# Side-chain chemistry of an antibody Fv against NE0719

The site on UPF0102 protein NE0719, from Pseudomonadota, posed a problem of mixed chemistry: an antibody had to accommodate acidic loops alongside arginines and hydrophobic side chains on helix and strand. All structures were computed, and so was every judgment that a mutation raised, lowered or preserved binding.

Target sequence: MSSAGNKGSDAEQCAAAFLQQQKLTLLEKNYRCRFGEIDLIMREDDTVVFVEVRMRSSDRFGGAAASITAAKQSRLIRTARHYLAGHEGDFPCRFDAVLISGNRENEIEWIRNAFDES

Starting Fv: VH: EVQLVESGGDLVKPGGSLKLSCAASGFTFSSERMSWVRQTPDKRLEWVATISTRGSSTYYPDTVKGRFTISRDNAKNTLYLQMSSLKSEDTAMYYCTRINGKSRSLYLYFVYWGQGTSVTVSS VL: NIMMTQSPSSLAVSAGEKVTMNCKSSQSLLSLVKLRNYLAWYQQKPGQSPKLLIYWASNRASGVPDRFTGSGSGTDFTLTISSVQTEDLAVYYCHQPINRNALTFGGGTKLEIK

The predicted pose of the binder on its target:
């Protein structure tokens, strides 16, 4: 079996497993609506955490973390609003990023509060 | 009737330590997030710490991070603040507060406040 | 940290007069997820603990008289008391909880009754 065709799916599964080891609970994967898509939706305590998973193909450690563009941030915010409208409560929320290296060893960088909801 | 009663405030010297307590009654303590907020002598309000319902998550501003530890004993309905490496700027009235975890509109706001306990850090 | 600036620092009015006080944040408090402003007003009467007056910028807390009105959005917020009563003598604080790691208060506005 080749995993080459599943790198994006493998990265999302890797990020989910990592975050679960950090005591977050997985709520949903690949949430999609008319405004966009969110890779992972997690819960940390009382906070809903919207996670963007990025895969780097470079072997550089500490290379520029690809900033989430303003356009992508806008889509994530609108998608998160749609998700929360379908759920009870006015939960605290935040947006995180998980960067996974595409080199020979998976390395995970977890960026809490990658951008603000305002 | 919700009651929050702080105790343990005292006069201490710089570098000293002090542990504050807050006895809670009139609600299900284990269901509510709790905070400490202080008021300095010039009447400014400063958030000090927040703890989740089970105590698994704690939050601090940089001004106290590493020196103060918030904790709770849900069996005793008691909130704590362990303070160490105290500085003169820690002189304040320390309020125990409840963030209303059941009101979805109020989940980030300090809805109930105790009467406070006074801490003075002076040579 | 989000800096909260209140003005004026103090004012004195006669009972029955209208009072307006302002709060400005260094960053927007409008949540694009919640479509609401993370802004509260607290009242502290002499010798008492603070009391929640307004949350989400414009919602009155339980038991707060309707003479208290919160308004504004983004970075500029106003608390208005339409007809001041003698029991309104207090210091009023704005507060933002948009980031649970960085909660901040304004410096307060002291209201005195002539």
């Amino acid at each position: 079996m080749s995993s080459a065709g599943n790198k994006g799916s493998d990265a999302e599964q890797c990020a989910a497993a990592f975050l679960q080891q950090q005591k977050l609970t997985l709520l949903e994967k690949n949430y999609r609506c008319r405004f966009g898509e969110i890779d992972l939706i997690m819960r940390e305590d009382d906070t809903v955490v919207f996670v963007e998973v990025r895969m780097r193909s470079s072997d550089r450690f500490g290379g520029a973390a690809a900033s989430i563009t303003a356009a992508k941030q806008s889509r994530l915010i609108r998608t998160a609003r749609h998700y929360l409208a379908g759920h009870e409560g006015d939960f605290p929320c935040r947006f995180d990023a998980v960067l996974i290296s595409g080199n020979r060893e998976n390395e995970i960088e977890w960026i809490r509060n990658a951008f603000d909801e305002s | 009737e919700v009651q929050l009663v702080e105790s343990g405030g005292d006069l201490v010297k710089p570098g000293g330590s002090l542990k504050l307590s807050c006895a809670a009654s009139g609600f299900t303590f284990s269901s509510e997030r709790m905070s400490w907020v202080r008021q300095t002598p010039d009447k400014r309000l400063e958030w000090v710490a927040t703890i989740s319902t089970r105590g698994s998550s704690t939050y601090y501003p940089d001004t106290v991070k590493g020196r103060f530890t918030i904790s709770r004993d849900n069996a005793k309905n008691t909130l704590y603040l362990q303070m160490s490496s105290l500085k003169s700027e820690d002189t304040a009235m320390y309020y125990c507060t409840r963030i209303n975890g059941k009101s979805r509109s109020l989940y980030l706001y300090f809805v109930y406040w105790g009467q406070g306990t006074s801490v003075t850090v002076s040579s | 940290n989000i800096m909260m600036t209140q003005s004026p620092s103090s004012l004195a009015v006669s009972a029955g007069e209208k009072v307006t006080m302002n709060c400005k944040s260094s960053q927007s408090l409008l949540s694009l997820v919640k479509l609401r402003n993370y802004l509260a007003w607290y009242q502290q009467k002499p010798g008492q603990s603070p009391k929640l007056l307004i949350y989400w910028a414009s919602n009155r807390a339980s038991g707060v008289p309707d003479r208290f009105t919160g308004s504004g959005s983004g970075t500029d917020f106003t608390l208005t008391i339409s007809s001041v009563q003698t029991e309104d003598l207090a210091v009023y604080y704005c507060h933002q909880p948009i980031n649970r790691n960085a909660l901040t208060f304004g410096g307060g506005t002291k209201l005195e009754i002539k």

Numbering runs sequentially along each chain.

## Light-chain Gln27Tyr

Modeling suggested that Gln27Tyr cost the binder affinity. In CDR-L1, glutamine had only grazed target Asp116, whereas tyrosine packed against it and hydrogen-bonded to Asp116 and Ser118. These added contacts did not explain the loss.

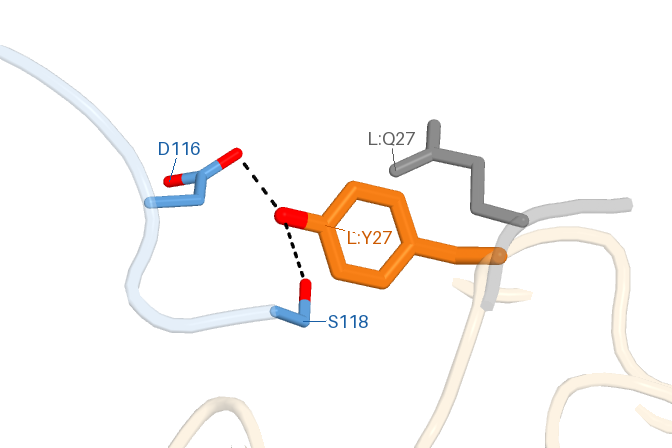
Light-chain Gln27Tyr beside target Asp116 and Ser118, with the old side chain gray, the new one orange and target residues blue. These views use one predicted model apiece and draw its polar contacts as dashes; a bond that most other predictions lack is treated as absent in the text.

## Light-chain Ile98Leu

With Ile98Leu, predicted binding held steady. This CDR-L3 position went from brushing target Ser118 to packing against Glu117 and Ser118, a polar surface that probably offered either isomer little hydrophobic burial. Isoleucine stayed.

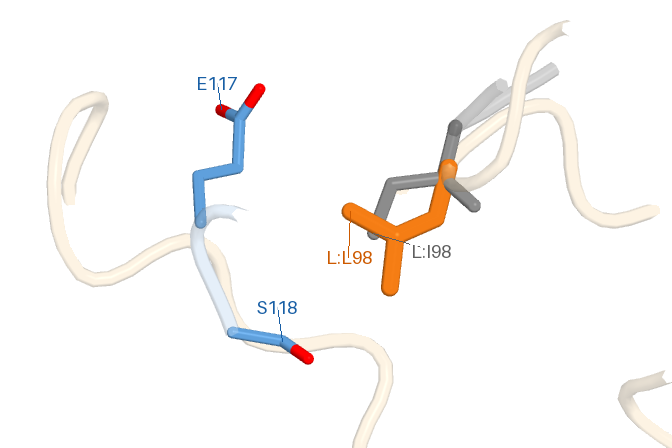
Light-chain Ile98Leu beside target Glu117 and Ser118.

## Heavy-chain Ser57Lys and light-chain Lys34Gln

Together, Ser57Lys and Lys34Gln greatly weakened the predicted association, leaving no reliable pose. Ser57 in CDR-H2 had rested against target Asp45. Lys34 in CDR-L1 had formed a salt bridge with target Asp90 and a hydrogen bond to the Phe91 backbone. Neutral glutamine cannot form that bridge, but neither mutation was tested alone.

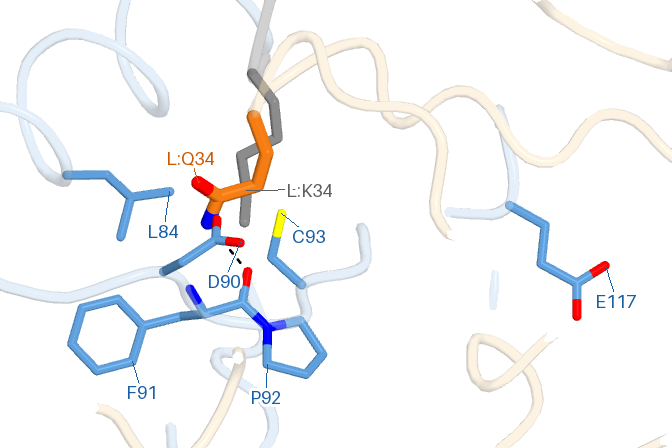
Light-chain Lys34Gln among target Leu84, Asp90, Phe91, Pro92, Cys93 and Glu117.

## Heavy-chain Ser57Leu

Ser57Leu tightened the modeled hold on the target and became the best design so far. Serine had touched only target Asp45, while leucine also reached Glu44, plausibly covering the nonpolar portion of its side chain.

Heavy-chain Arg33 gained a hydrogen bond to target Thr47 and packing on Pro92, and the heavy-chain Thr53 backbone bonded to Asp45. These gains apparently outweighed the loss of light-chain links from Arg36, Tyr38 and Arg100 to target Asp90, Glu117 and Thr47, respectively.

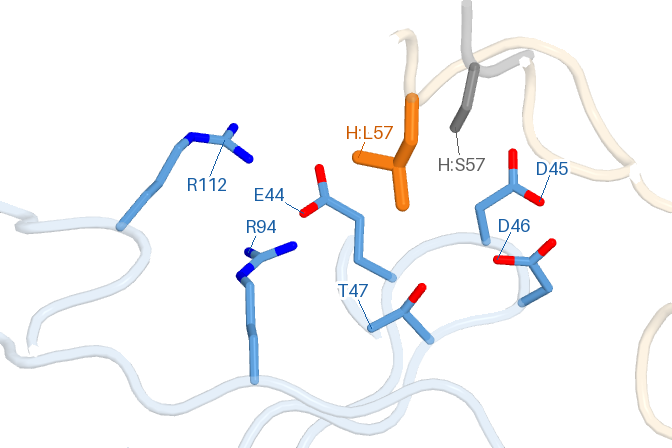
Heavy-chain Ser57Leu with nearby target residues, including Glu44 and Asp45.

## Heavy-chain Thr53Arg

Thr53Arg lost on predicted affinity against the best design so far. In CDR-H2, threonine had hydrogen-bonded to target Asp45 and, through backbone, to both Asp45 and Asp46. Arginine traded these bonds for a salt bridge with Asp46, and heavy-chain Gly55 and Arg33 lost hydrogen bonds too. Added charge seemed a poor substitute for this close-fitting network.

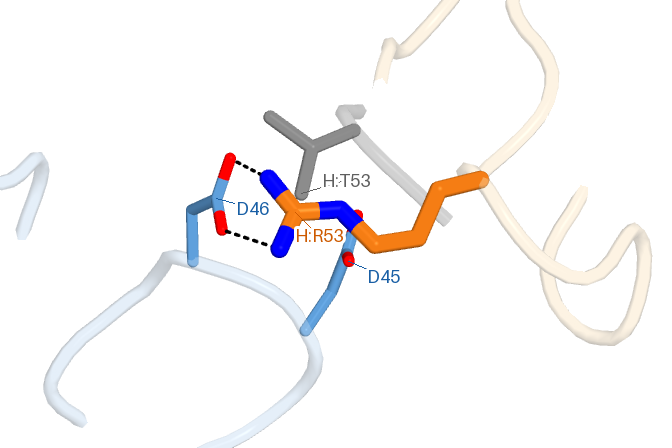
Heavy-chain Thr53Arg beside target Asp45 and Asp46.

## Heavy-chain Leu57Met and light-chain Leu32Asn

Leu57Met with Leu32Asn sharply decreased computed affinity, and the complex could not be modeled with confidence. Leu57 had covered target Glu44 and Asp45. Leu32 in CDR-L1 had packed against target Ile77 and Ser118, with backbone hydrogen bonds to Arg81 and Glu117. Polar asparagine may have suited Ile77 poorly, though methionine could also have contributed.

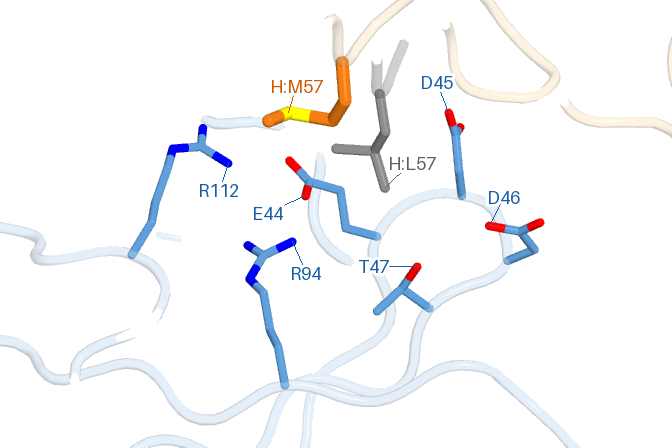
Heavy-chain Leu57Met with nearby target residues, including Glu44 and Asp45.

## Heavy-chain Val111Asp

Modeling suggested that the binder retained its affinity with Val111Asp. Neither residue at this CDR-H3 position touched the target consistently, which may explain the tolerance. Heavy-chain Lys102 lost both its packing on target Phe91 and its like-charge proximity to Arg43. Valine was kept.

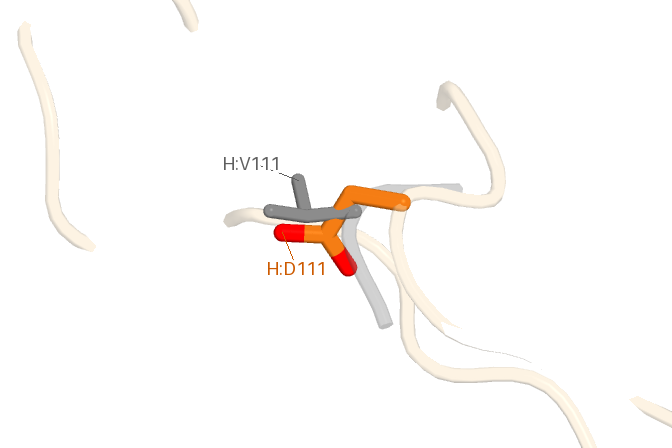
Heavy-chain Val111Asp, with no target residue close enough to draw.

## Heavy-chain Leu57Arg and light-chain Val33Asp

Predicted binding deteriorated severely with Leu57Arg and Val33Asp, and no dependable pose emerged. Val33 in CDR-L1 had packed against target Ile77, Phe95 and Glu117, so aspartate would have put a negative charge beside hydrophobic groups and another acid. The simultaneous removal of Leu57 from target Glu44 and Asp45 left the cause unresolved.

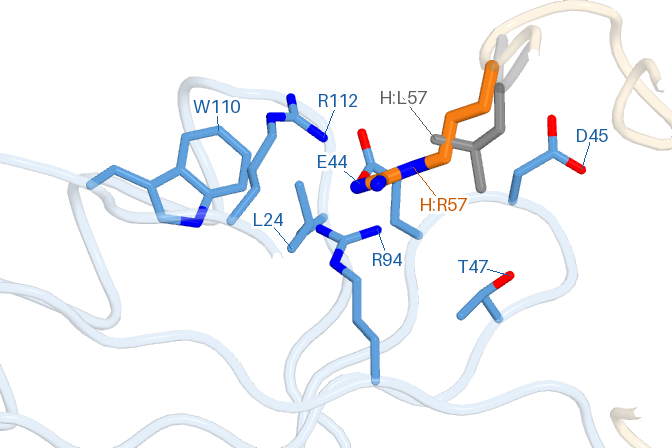
Heavy-chain Leu57Arg laid onto the earlier design's pose, near target residues including Glu44, Asp45 and Arg94.

## Heavy-chain Arg33Asn and Thr53Arg

Arg33Asn with Thr53Arg left the predicted association about the same, and neither was kept. Asparagine in CDR-H1 gave up arginine's contacts with target Asp46, Thr47 and Pro92. Arg53 replaced threonine's hydrogen bonds with a salt bridge to Asp46, while heavy-chain Arg54 gained one to Asp45. Since Thr53Arg alone had fared worse, removing Arg33 may have relieved competition for Asp46.

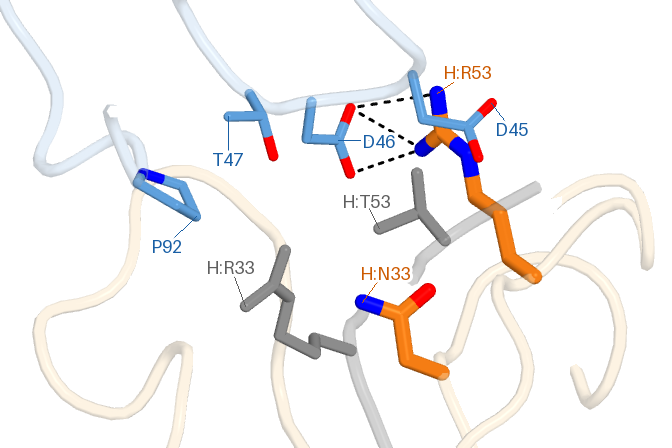
Heavy-chain Arg33Asn and Thr53Arg beside target Asp45, Asp46, Thr47 and Pro92.

## Heavy-chain Leu57Ile

Leu57Ile loosened the modeled hold on the target. Isoleucine kept the contact with target Glu44 but not Asp45, and hydrogen bonds from heavy-chain Thr53 to Asp45 and Arg33 to Thr47 disappeared. Hydrophobicity alone seemed insufficient, perhaps because branching nearer the backbone changed how the loop sat.

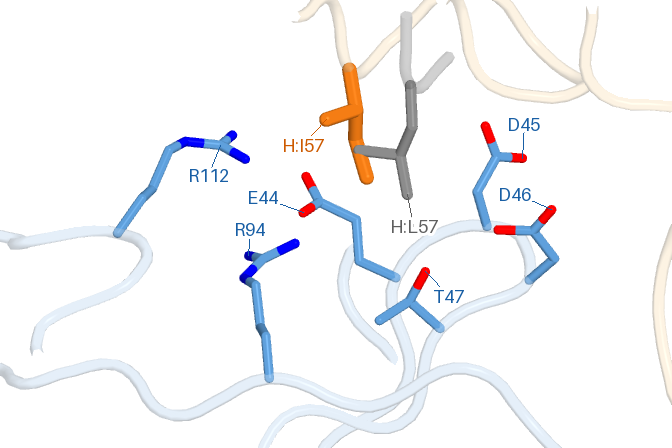
Heavy-chain Leu57Ile with nearby target residues, including Glu44 and Asp45.

## Light-chain Ser31Asp and Leu35Met

The Ser31Asp and Leu35Met candidate lost heavily on predicted affinity and could not be placed reliably. In CDR-L1, Ser31 had hydrogen-bonded to target Glu117, and Leu35 had packed against Arg81. Methionine preserved nonpolar character, whereas aspartate introduced a charge, but this pairing could not separate their effects.

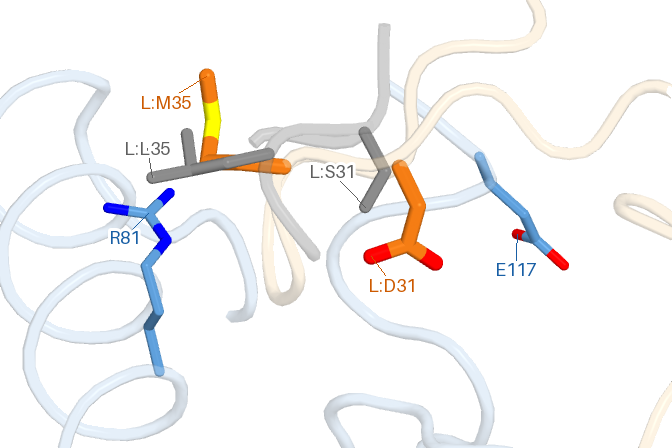
Light-chain Ser31Asp and Leu35Met beside target Arg81 and Glu117.

## Light-chain Ser31Asp

Ser31Asp alone greatly decreased computed affinity, again without a trustworthy pose. Replacing a hydroxyl donor with a carboxylate probably turned the hydrogen bond to target Glu117 into repulsion. This mutation was enough to account for the preceding loss, leaving the effect of Leu35Met unknown.

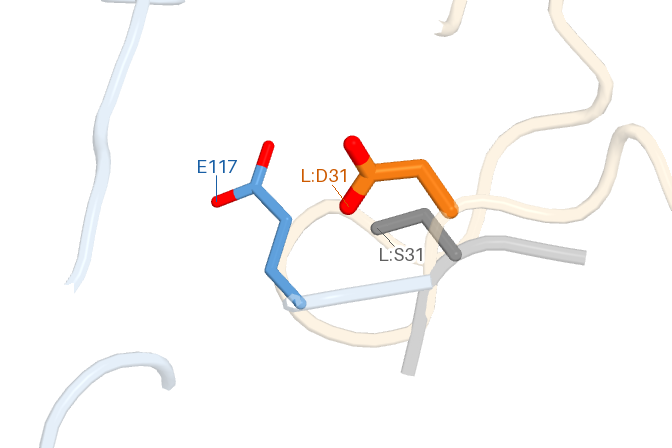
Light-chain Ser31Asp beside target Glu117.

## Heavy-chain Lys102Ile and light-chain Lys34His

Modeling suggested that Lys102Ile with Lys34His lowered affinity. Lys102 in CDR-H3 had packed against target Asp46 and Phe91, close to the like charge of Arg43; isoleucine made no lasting contact. Histidine, shorter than lysine and mostly neutral, lost position 34's salt bridge to target Asp90 and hydrogen bond to the Phe91 backbone. That was a plausible cause, though not an isolated one.

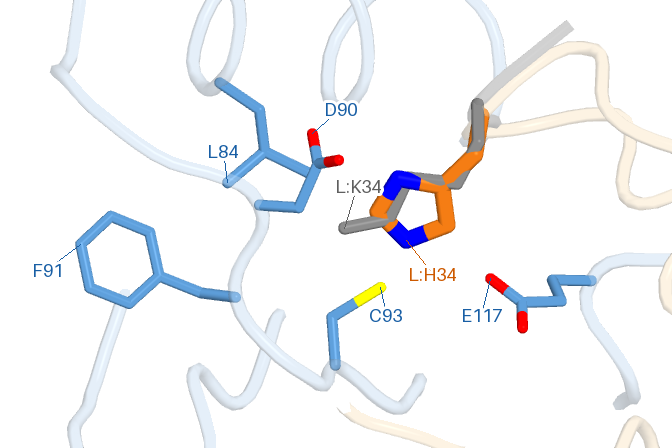
Light-chain Lys34His among target Leu84, Asp90, Phe91, Cys93 and Glu117.

## Light-chain Leu32Phe and Leu35Asn

Predicted binding fell steeply with Leu32Phe and Leu35Asn, and the pose became uncertain. The leucines had lain against the target helix, Leu32 at Ile77 and Leu35 at Arg81. Phenylalanine may have been too bulky, or asparagine too polar for the arginine's hydrocarbon stem.

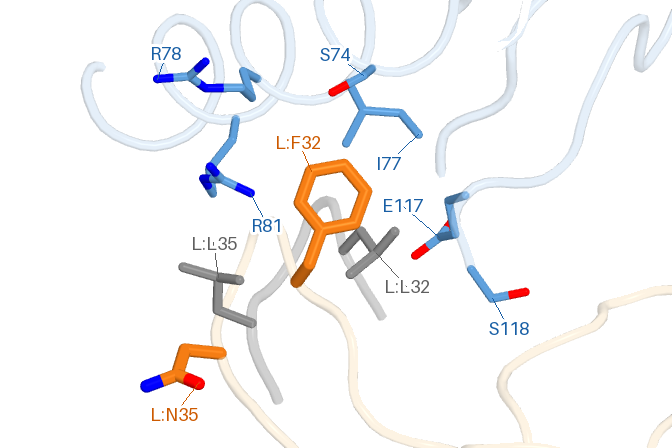
Light-chain Leu32Phe and Leu35Asn laid onto the earlier design's pose, near target residues including Ile77, Arg81 and Glu117.

## Heavy-chain Lys102Gly and Arg104Gly

Lys102Gly with Arg104Gly strengthened the predicted association, and both were carried forward. Lys102 had packed against target Asp46 and Phe91 but sat near Arg43, while Arg104 had only skimmed Asp90. Neither CDR-H3 glycine made steady contact. Reduced repulsion or greater loop freedom may have helped, although Lys102Ile had also removed that charge, in a pairing that fared worse. Neither glycine could be credited alone.

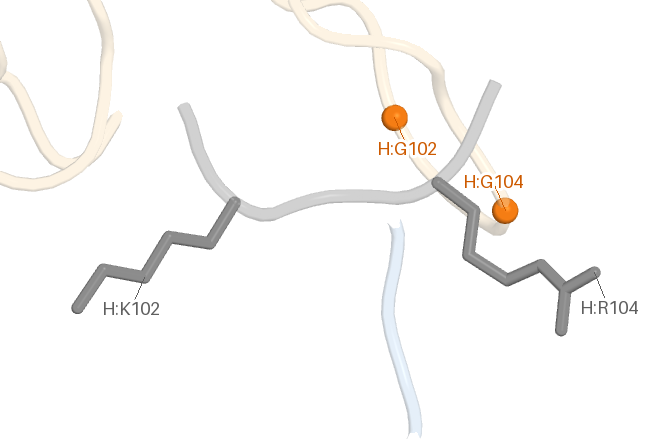
Heavy-chain Lys102Gly and Arg104Gly, with the old binder laid onto the new pose and no target residue close enough to draw.

## Heavy-chain Thr53Arg and Leu108Phe

Thr53Arg with Leu108Phe loosened the modeled hold relative to the best design so far. Phenylalanine in CDR-H3 reached target Pro92, where leucine had made no steady contact. Arg53 still packed against target Asp46 but lost threonine's hydrogen bonds and approached Arg43. This echoed Thr53Arg alone, leaving phenylalanine's own effect undetermined.

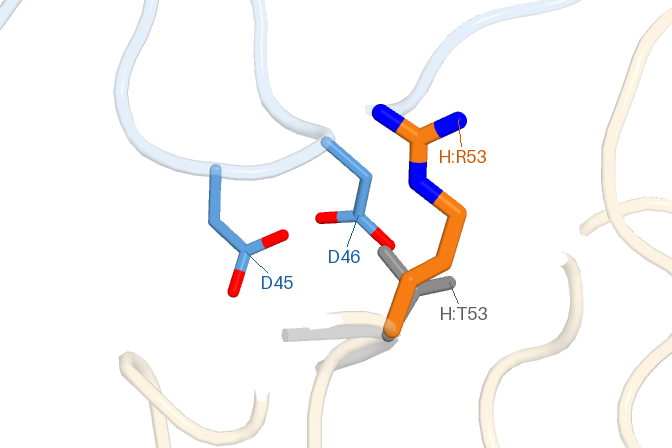
Heavy-chain Thr53Arg beside target Asp45 and Asp46.

## The resulting design

The best design overall carried heavy-chain Ser57Leu, Lys102Gly and Arg104Gly. It was predicted to bind better than the starting Fv, with moderate confidence in its interface.

Final Fv: VH: EVQLVESGGDLVKPGGSLKLSCAASGFTFSSERMSWVRQTPDKRLEWVATISTRGSLTYYPDTVKGRFTISRDNAKNTLYLQMSSLKSEDTAMYYCTRINGGSGSLYLYFVYWGQGTSVTVSS VL: NIMMTQSPSSLAVSAGEKVTMNCKSSQSLLSLVKLRNYLAWYQQKPGQSPKLLIYWASNRASGVPDRFTGSGSGTDFTLTISSVQTEDLAVYYCHQPINRNALTFGGGTKLEIK

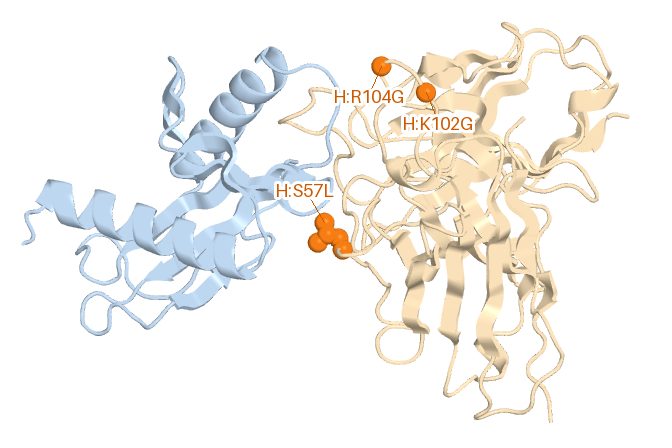
The final complex, with the target pale blue, the binder pale orange and side chains that differ from the start as orange spheres.

## What the predictions favored

At target Glu44, Asp45 and Asp46, the predictions favored hydrogen bonding from heavy-chain residues 52 to 56, with threonine at 53 and leucine alongside at 57. Heavy-chain Arg33 supplied the salt bridge to Asp46, and arginine at 53 broke even only when Arg33 was replaced. In CDR-H3, glycines at 102 and 104 were preferred together over the basic residues, while Tyr107 covered target Asp90 and Pro92.

On the light chain, the clearest lesson was to keep a neutral donor such as Ser31 facing target Glu117 and avoid an acid there. Paired mutations more tentatively supported aliphatic residues at 32, 33 and 35 around target Ile77, Arg81 and Phe95, and lysine at 34 for Asp90. Extra contacts with the target's C-terminal tail, from light-chain positions 27 or 98, brought no predicted gain.